How can a small protein grip a surface made largely of loops, where exposed prolines and leucines lie among charged side chains and open backbone groups? That is the problem this site on a nucleotidyltransferase family protein poses for a 93-residue minibinder. All structures here are predicted, and every effect on binding is computed from those models rather than measured.

Target sequence: MQLTTKEDIAAIIKQDEWMMNILRLVRELHLPDWWIGAGFVRSKVWDYLHEYKKRTPLPDIDVIYFDKADLSEEIEEKYQEQLRNMMLEETWSVTNQARMHTFKGDDPYTSAEEGLSRWVEIPTCVGARLTDNDQIEICAPWGVEDLVNLIVRPNPHCRDNPDSFHQRMQQKNWQKIWPRLRIITPK

Starting binder, the first running best: NDEDEDFVNLRFYVRMSKKDAIKLARELRKRLRRLFGELQFVRLSFAEGGENYYEIKIMVLKVFFNSEEELRRYVEKVKKEASEFIREFIARQ

Here is the predicted structure of the unmutated complex.
């Protein structure tokens, strides 16, 4: 299957029982405005486009949500512990995007999608969630074109801070995992 | 250690509390990622052998290496580092 749209991406996720189980587990937390972001979707798409038969393991599963009513790190850790108890093997990260703007020097966000839009690479600015009716929704504030075309370039909000992108590319070794990726290095 | 078509698996077994095993796996993952990048992945699971017994599995993806020699050198570096880190972690307990 060729990948072009959010619907195409949702379709390949639907066929993946491991991803569907992860989505069902996170849905049970009833987090407001939640997504599973970054590598969850990104690696699935890149594995698919490289025709890999086995999933590239994720270093972590990034769960995000948006809740102005409780900005504490304690509630995030509580959710992480719940997920860990249900699935020990995975490394969970749960973060409330309502508190994350100060780390980037941004104005307060209005949604988890806005928080996600500020992550380092455009193909990292993607997320998935599962609705109560078992429909997969894809969040992609910068679109999915770079993701499905194997292009890695920095988020437009990060163009004035290219060091963060360079450091991530050196640490991630993505081209060793997915050799067809094209990394577009800012100057 | 074992392997299949896709992975070389390094397996370590530890007896400690669940809390300590989770901490060990988390810290080991950060250490290996810092030293070697993201070509190996760490998983924690319950091991057969009674209470407080865990398997730490380090998965090295074979498809991303250009030769058997390159793969084996990489695996030996990861194994040595992981062994030393786990030993040190246990000694601090």
């Amino acid at each position: 299957m060729q990948l072009t749209t959010k619907e195409d991406i949702a379709a390949i996720i639907k066929q993946d029982e491991w991803m569907m189980n992860i989505l069902r587990l996170v849905r049970e937390l009833h987090l407001p405005d939640w997504w599973i972001g970054a590598g969850f979707v990104r690696s699935k798409v890149w594995d698919y486009l490289h025709e890999y038969k086995k999933r590239t393991p994720l270093p972590d599963i990034d769960v995000i949500y948006f809740d102005k009513a409780d900005l504490s790190e304690e509630i995030e850790e509580k959710y992480q512990e719940q997920l860990r108890n249900m699935m020990l093997e995975e490394t969970w990260s749960v973060t409330n995007q309502a508190r994350m703007h100060t780390f980037k020097g941004d104005d307060p966000y209005t949604s988890a999608e806005e928080g996600l839009s500020r992550w380092v690479e455009i193909p990292t600015c993607v997320g998935a969630r599962l609705t109560d009716n078992d429909q997969i929704e894809i969040c992609a504030p910068w679109g999915v074109e770079d993701l499905v075309n194997l292009i890695v370039r920095p988020n437009p909000h990060c163009r004035d801070n290219p060091d963060s992108f360079h450091q991530r590319m050196q640490q991630k070794n993505w081209q060793k995992i997915w050799p067809r990726l094209r990394i577009i290095t800012p100057k | 250690n074992d392997e299949d078509e896709d992975f070389v698996n390094l397996r370590f077994y530890v007896r400690m509390s669940k809390k300590d095993a989770i901490k060990l796996a988390r810290e080991l993952r950060k250490r290996l990622r810092r030293l070697f990048g993201e070509l190996q992945f760490v998983r924690l699971s319950f091991a057969e052998g009674g209470e407080n017994y865990y398997e730490i599995k380090i998965m090295v993806l074979k498809v991303f290496f250009n030769s058997e020699e390159e793969l084996r050198r990489y695996v030996e570096k990861v194994k040595k580092e992981a062994s030393e880190f786990i030993r040190e972690f246990i000694a601090r307990q």

Q: What does L61W, on the binder's third strand, do?

A: Computed binding goes up. L61 has no steady contact with the target, whereas tryptophan rests against target T56, P57 and I177. Its broad ring probably spans a gap that leucine cannot. Although binder D4 loses a salt bridge to target K54, this mutant becomes the running best.

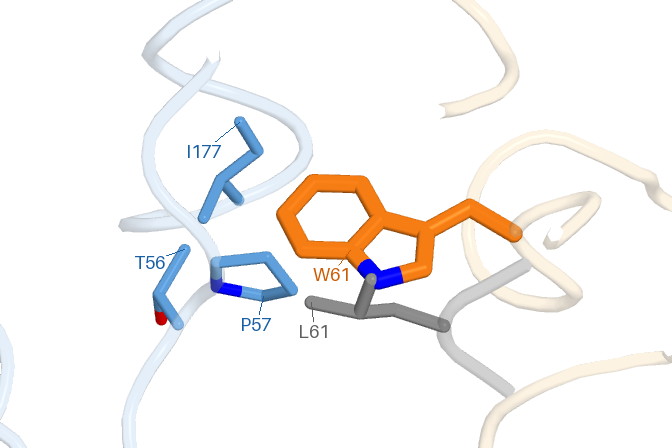
L61W beside target T56, P57 and I177, with the old side chain gray, the new one orange and target residues blue. Throughout, dashed lines are the polar contacts of just the one model drawn; the description keeps to bonds found in a majority of the models.

Q: How does F46G, on the binder's second strand, fare?

A: Predicted affinity stays about level, so the running best stands. Phenylalanine lies against target L88 and glycine only grazes it, suggesting that this ring contributes little.

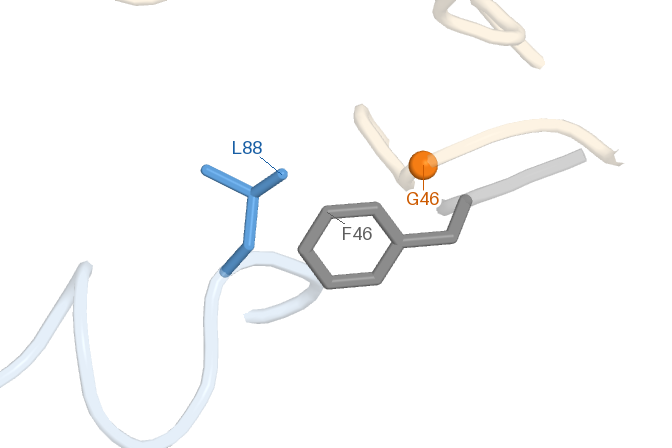
F46G beside target L88.

Q: What about I22F in the binder's first helix, F41V on its second strand and F64L in a loop?

A: Computed binding hardly moves, and the mutations are dropped. Position 22 keeps target R84 but loses L88, while position 41 keeps target P57 but loses L58 and P59. Position 64 gives up target I177 and gains a backbone hydrogen bond to K176. Gains and losses may cancel, or each may be small.

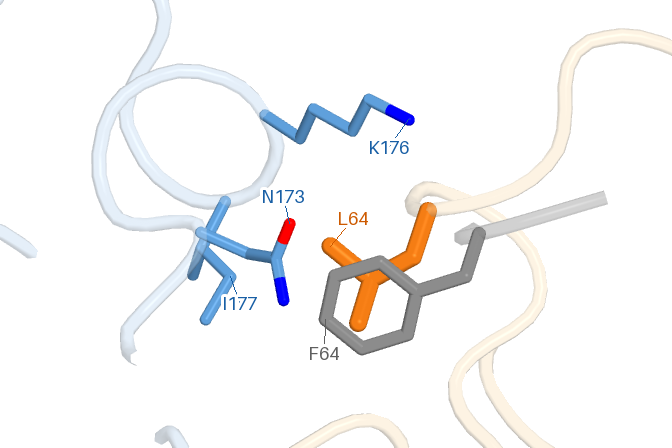
F64L beside target N173, K176 and I177.

Q: Does placing a charge on the second strand with F46R matter?

A: The mutant matches the running best in silico and is not kept. Arginine still leans on target L88, plausibly using the nonpolar stretch of its side chain.

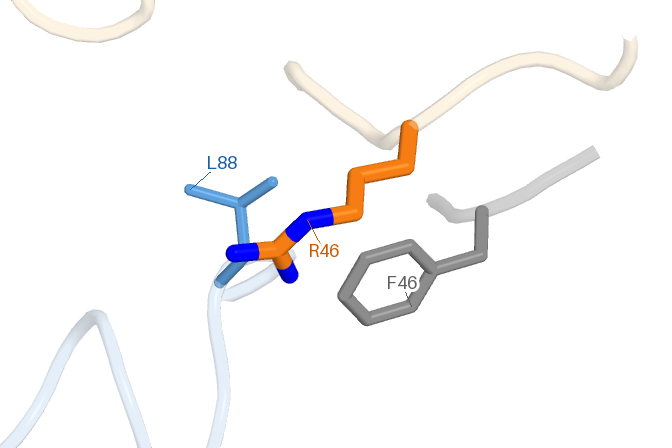
F46R beside target L88.

Q: What follows from the loop mutation F64A?

A: There is little change in predicted affinity, and F64 stays. The ring touches target N173, K176 and I177, while alanine reaches only K176. Binder L39 now meets target K176 and I177, which may compensate.

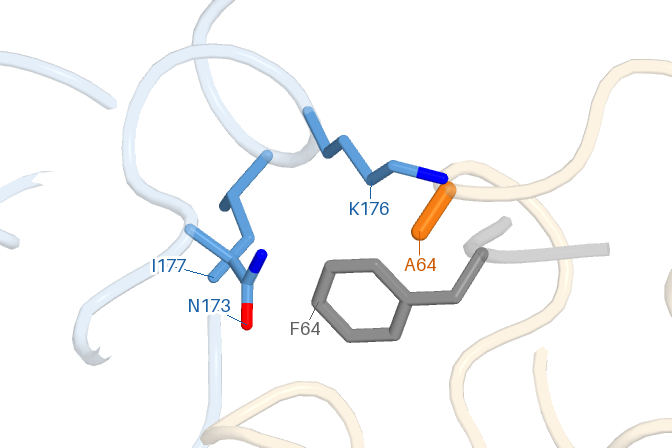
F64A beside target N173, K176 and I177.

Q: How do E38D in a loop, R43A on the second strand and Y54A on the third behave together?

A: Computed binding goes down sharply, and all three are discarded. In the running best, E38 forms a salt bridge with target K172, R43 hydrogen-bonds to the backbone of target L58, and Y54 sits against target L88. The mutant cannot be placed reliably on the target, so its contacts are unknown, and no single mutation can be blamed.

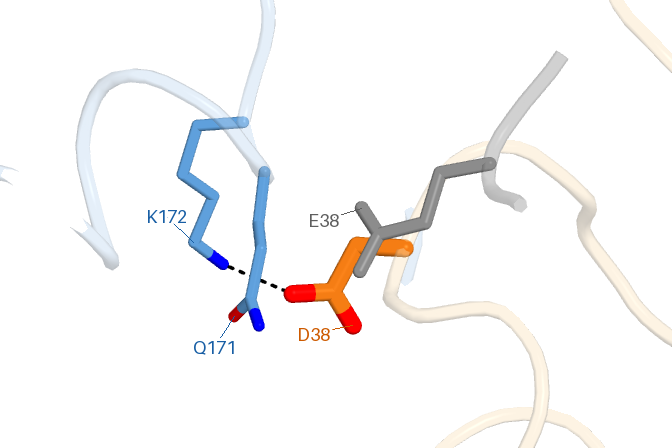
E38D with target Q171 and K172.

Q: What happens with A25H, in the first helix?

A: It is predicted to boost binding greatly, giving a new running best. Alanine makes no lasting contact, but histidine both lies against target R84 and hydrogen-bonds to it, a double role that suits a flat, polar ring. Binder R29 also trades a hydrogen bond to target T91 for one to the backbone of target P59 and a salt bridge with D60. Both changes probably contribute.

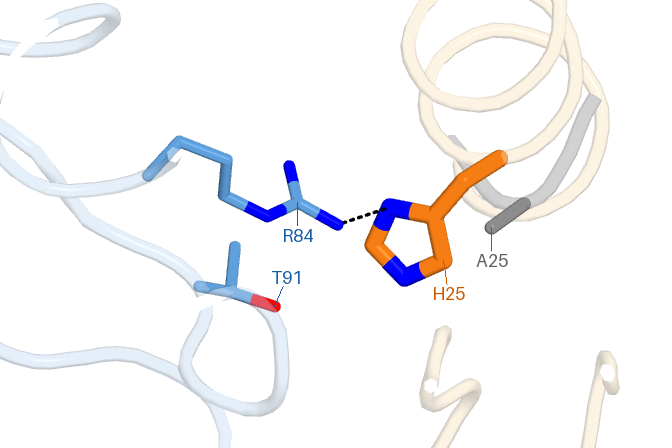
A25H beside target R84 and T91.

Q: One helical turn along, what does R29W do?

A: Predicted affinity falls, so arginine stays. Tryptophan merely brushes target P59, giving up the backbone hydrogen bond there, the salt bridge with D60 and the contact with T91. Binder S45 also leaves target E89. A neutral ring apparently cannot replace a flexible, positive side chain next to an aspartate.

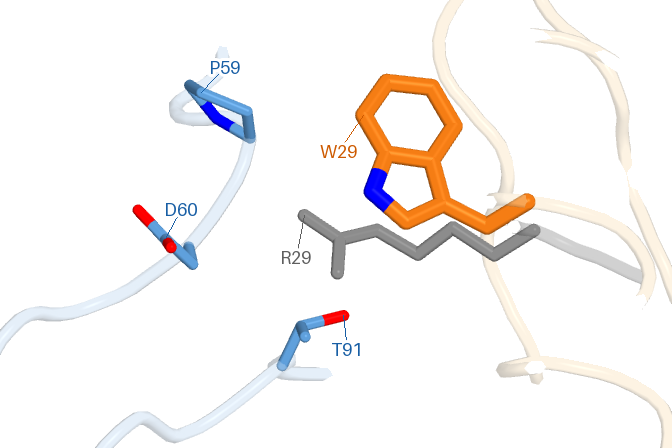
R29W with target P59, D60 and T91.

Q: What comes of combining R33K in the first helix, F41I on the second strand and N66D in a loop?

A: This mutant outperforms the running best in silico, and all three mutations carry forward. Isoleucine keeps target P57 and P59 but drops L58. Position 33 has no steady contact before or after, position 66 only skims target K176 either way, and binder S45 loses target E89. These contacts do not explain the gain, and no mutation can be credited alone.

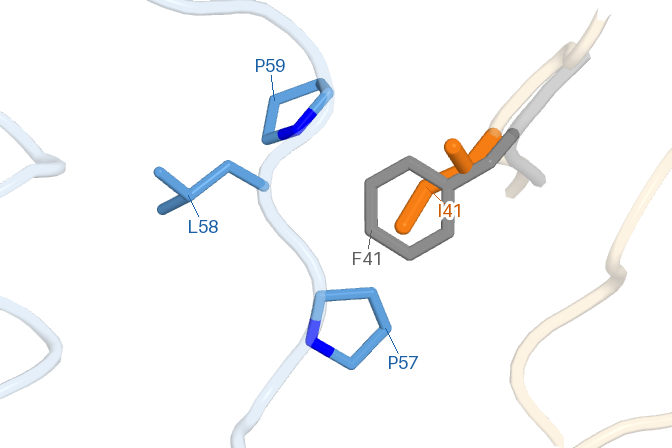
F41I beside target P57, L58 and P59.

Q: How does the third strand take Y54H?

A: Predicted affinity falls steeply, and tyrosine is retained. Y54 rests on target L88, whereas histidine finds no steady partner. Binder I22 and L44 also lose L88, and binder K18 loses its hydrogen bond to target N85, though F46 gains target R84. The larger, less polar tyrosine seems to hold a hydrophobic cluster together around L88.

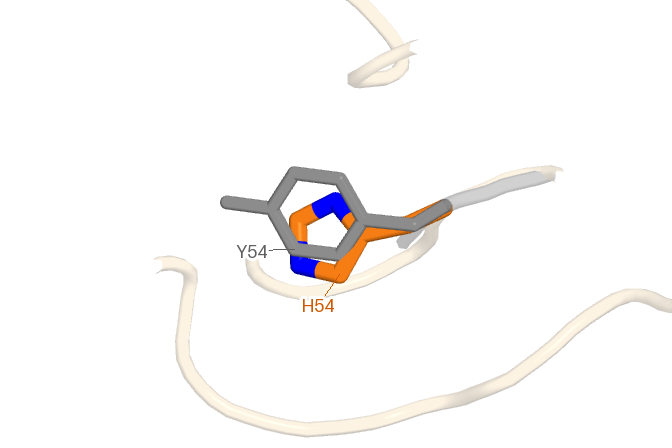
Y54H, with the old binder laid onto the new pose and no target residue near enough to draw.

Q: What if the loop mutations D6L and D66W accompany R43T on the second strand?

A: The trio is predicted to diminish binding greatly and is rejected. Threonine lacks arginine's hydrogen bond to the backbone of target L58, and positions 6 and 66 lose faint contacts with target K54 and K176. The binder shifts: R29 loses its bond to target P59 and I41 leaves target P57, while the first helix makes new contacts with target N85 and L88. Losing arginine's reach is a plausible cause, though R43T is not tested alone.

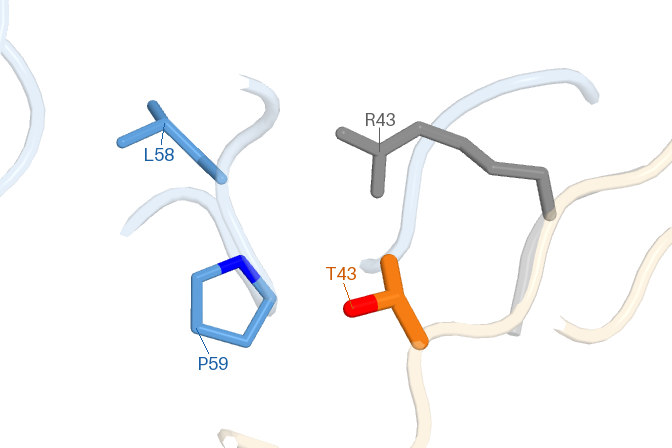
R43T near target L58 and P59, with the old binder laid onto the new pose.

Q: How does F46R fare in the present running best?

A: Computed binding is again about unchanged, and F46 remains. Unlike the ring, arginine now scarcely reaches target L88. Elsewhere, binder E5 forms a salt bridge with target K54 and binder S45 meets target E89, with no clear net benefit.

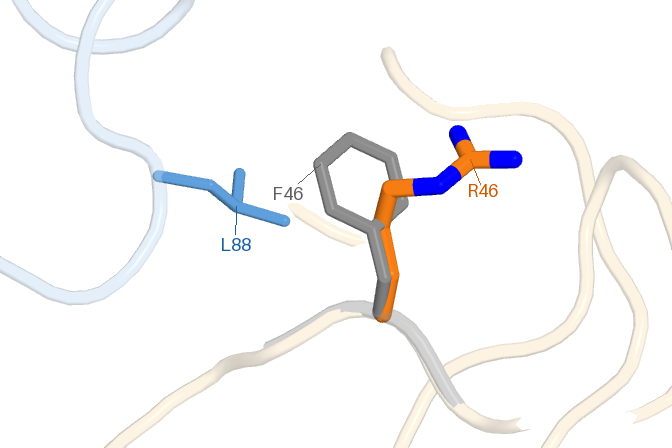
F46R near target L88.

Q: What is the effect of F7H, on the first strand?

A: The mutant underperforms in silico and is set aside. Both rings lie against target P57, so no lost contact accounts for the drop. Proline's nonpolar ring probably pairs better with phenylalanine than with the more polar histidine.

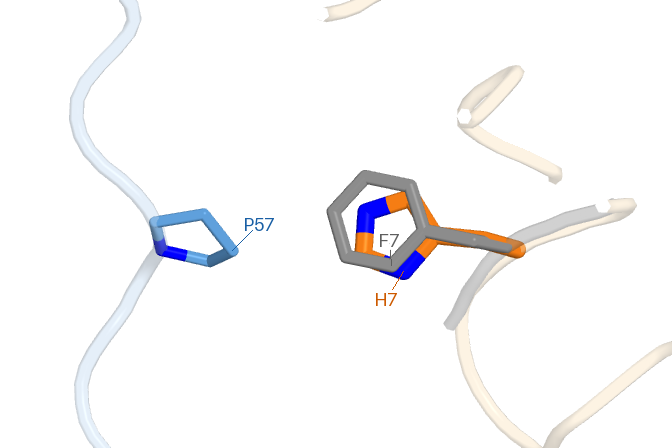
F7H beside target P57.

Q: And W61T, on the third strand?

A: Computed binding goes down, so tryptophan stays. Threonine keeps none of its contacts with target T56, P57 and I177. Leucine also lacks them, which supports the idea that this position needs a large side chain. New contacts from binder E5 and S45 to target K54 and E89 do not make up the difference.

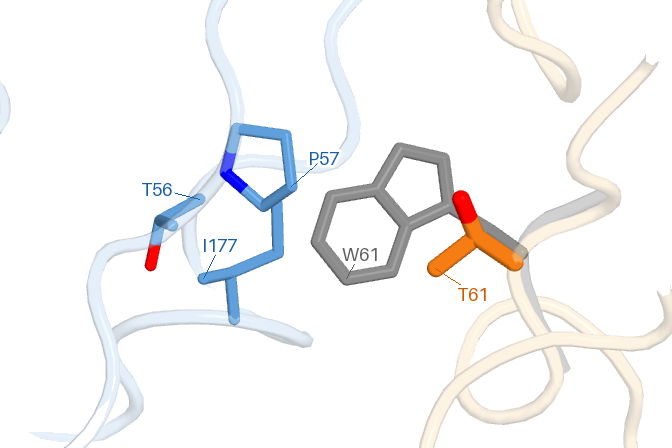
W61T with target T56, P57 and I177.

Q: What results from the strand mutations F7I and F46W together with K18L in the first helix?

A: Predicted affinity falls a long way, and the running best stands. Position 7 still touches target P57, and position 46 still touches target L88. Position 18 exchanges its hydrogen bond to target N85 for contact with L88, and binder W61 loses target I177. A poorer fit at P57 or crowding around L88 could be responsible.

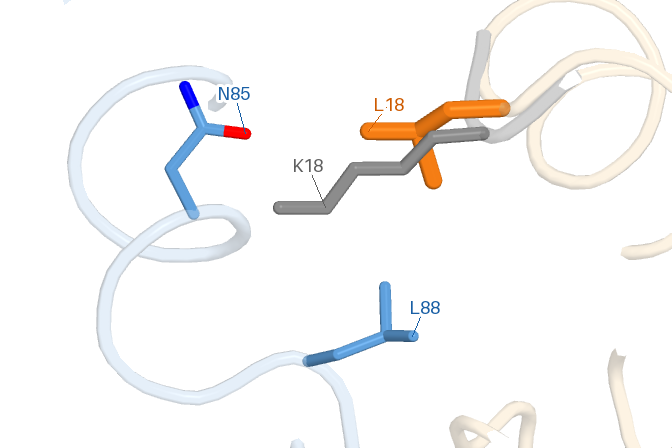
K18L beside target N85 and L88.

Q: What does K18L do by itself?

A: It performs about as well as the running best in silico and is not adopted. Leucine again swaps target N85 for L88, while binder I22 loses L88 and binder R43 gains a hydrogen bond to the backbone of target E89. The preceding loss therefore seems to require F7I, F46W or an interplay among the mutations.

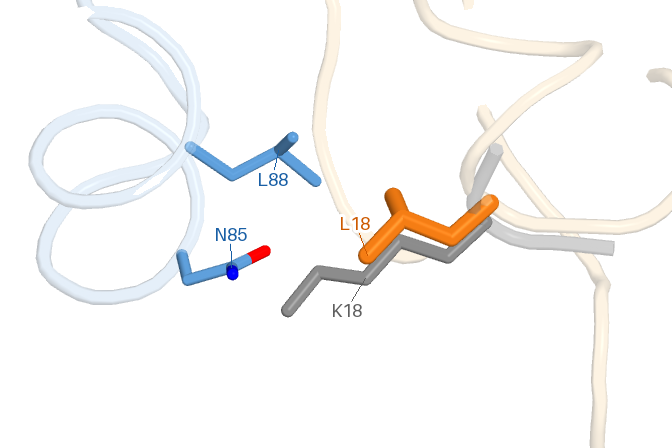
K18L with target N85 and L88.

Q: Does K77R, in the binder's second helix, make a difference?

A: Predicted affinity holds roughly steady, and lysine stays. Neither side chain has a stable target contact and the charge is conserved, which likely explains the result, although binder S45 does pick up target E89.

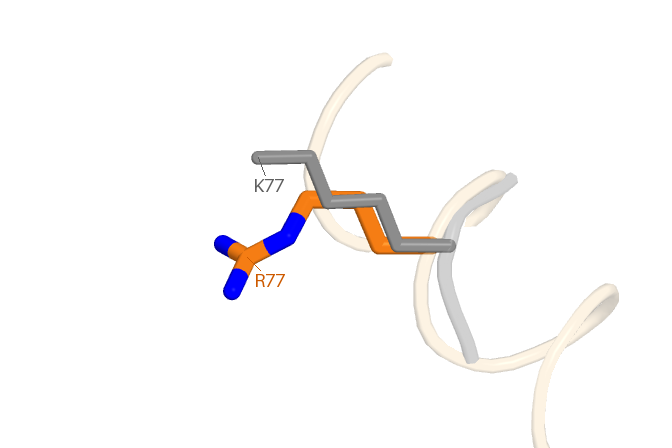
K77R, with no target residue near enough to draw.

The best design overall carries L61W, A25H, R33K, F41I and N66D. It far outperforms the start in silico, and its interface is predicted with confidence.

Final sequence: NDEDEDFVNLRFYVRMSKKDAIKLHRELRKRLKRLFGELQIVRLSFAEGGENYYEIKIMVWKVFFDSEEELRRYVEKVKKEASEFIREFIARQ

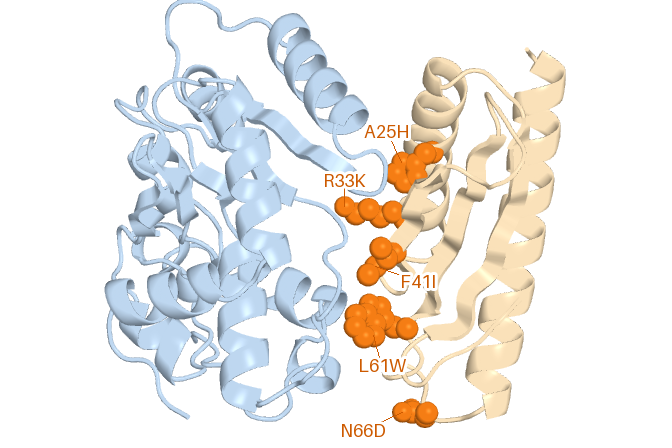
The whole final complex, with the target pale blue, the binder pale orange and side chains that differ from the start as orange spheres.

The predictions favor nonpolar cover for two target patches. Around target P57, they prefer phenylalanine at binder position 7 and a large aromatic at 61 that also reaches target T56 and I177, with a hydrophobic residue such as isoleucine at 41. Around target L88, they prefer tyrosine at binder position 54, accompanied by I22 and L44.

They also favor polar side chains that reach specific partners: histidine at 25 for target R84, and arginine at 29 for target D60 and the P59 backbone. Binder R43, bonded to the target L58 backbone, and E38, paired with target K172, look worth keeping, though both are changed only alongside other mutations.

Binder positions 18, 46, 64 and 77 tolerate the single mutations tried. The changes to avoid, by these predictions, are shrinking 25 or 61, putting polar histidine at 7 or 54, and replacing the charge at 29 with a bulky neutral ring.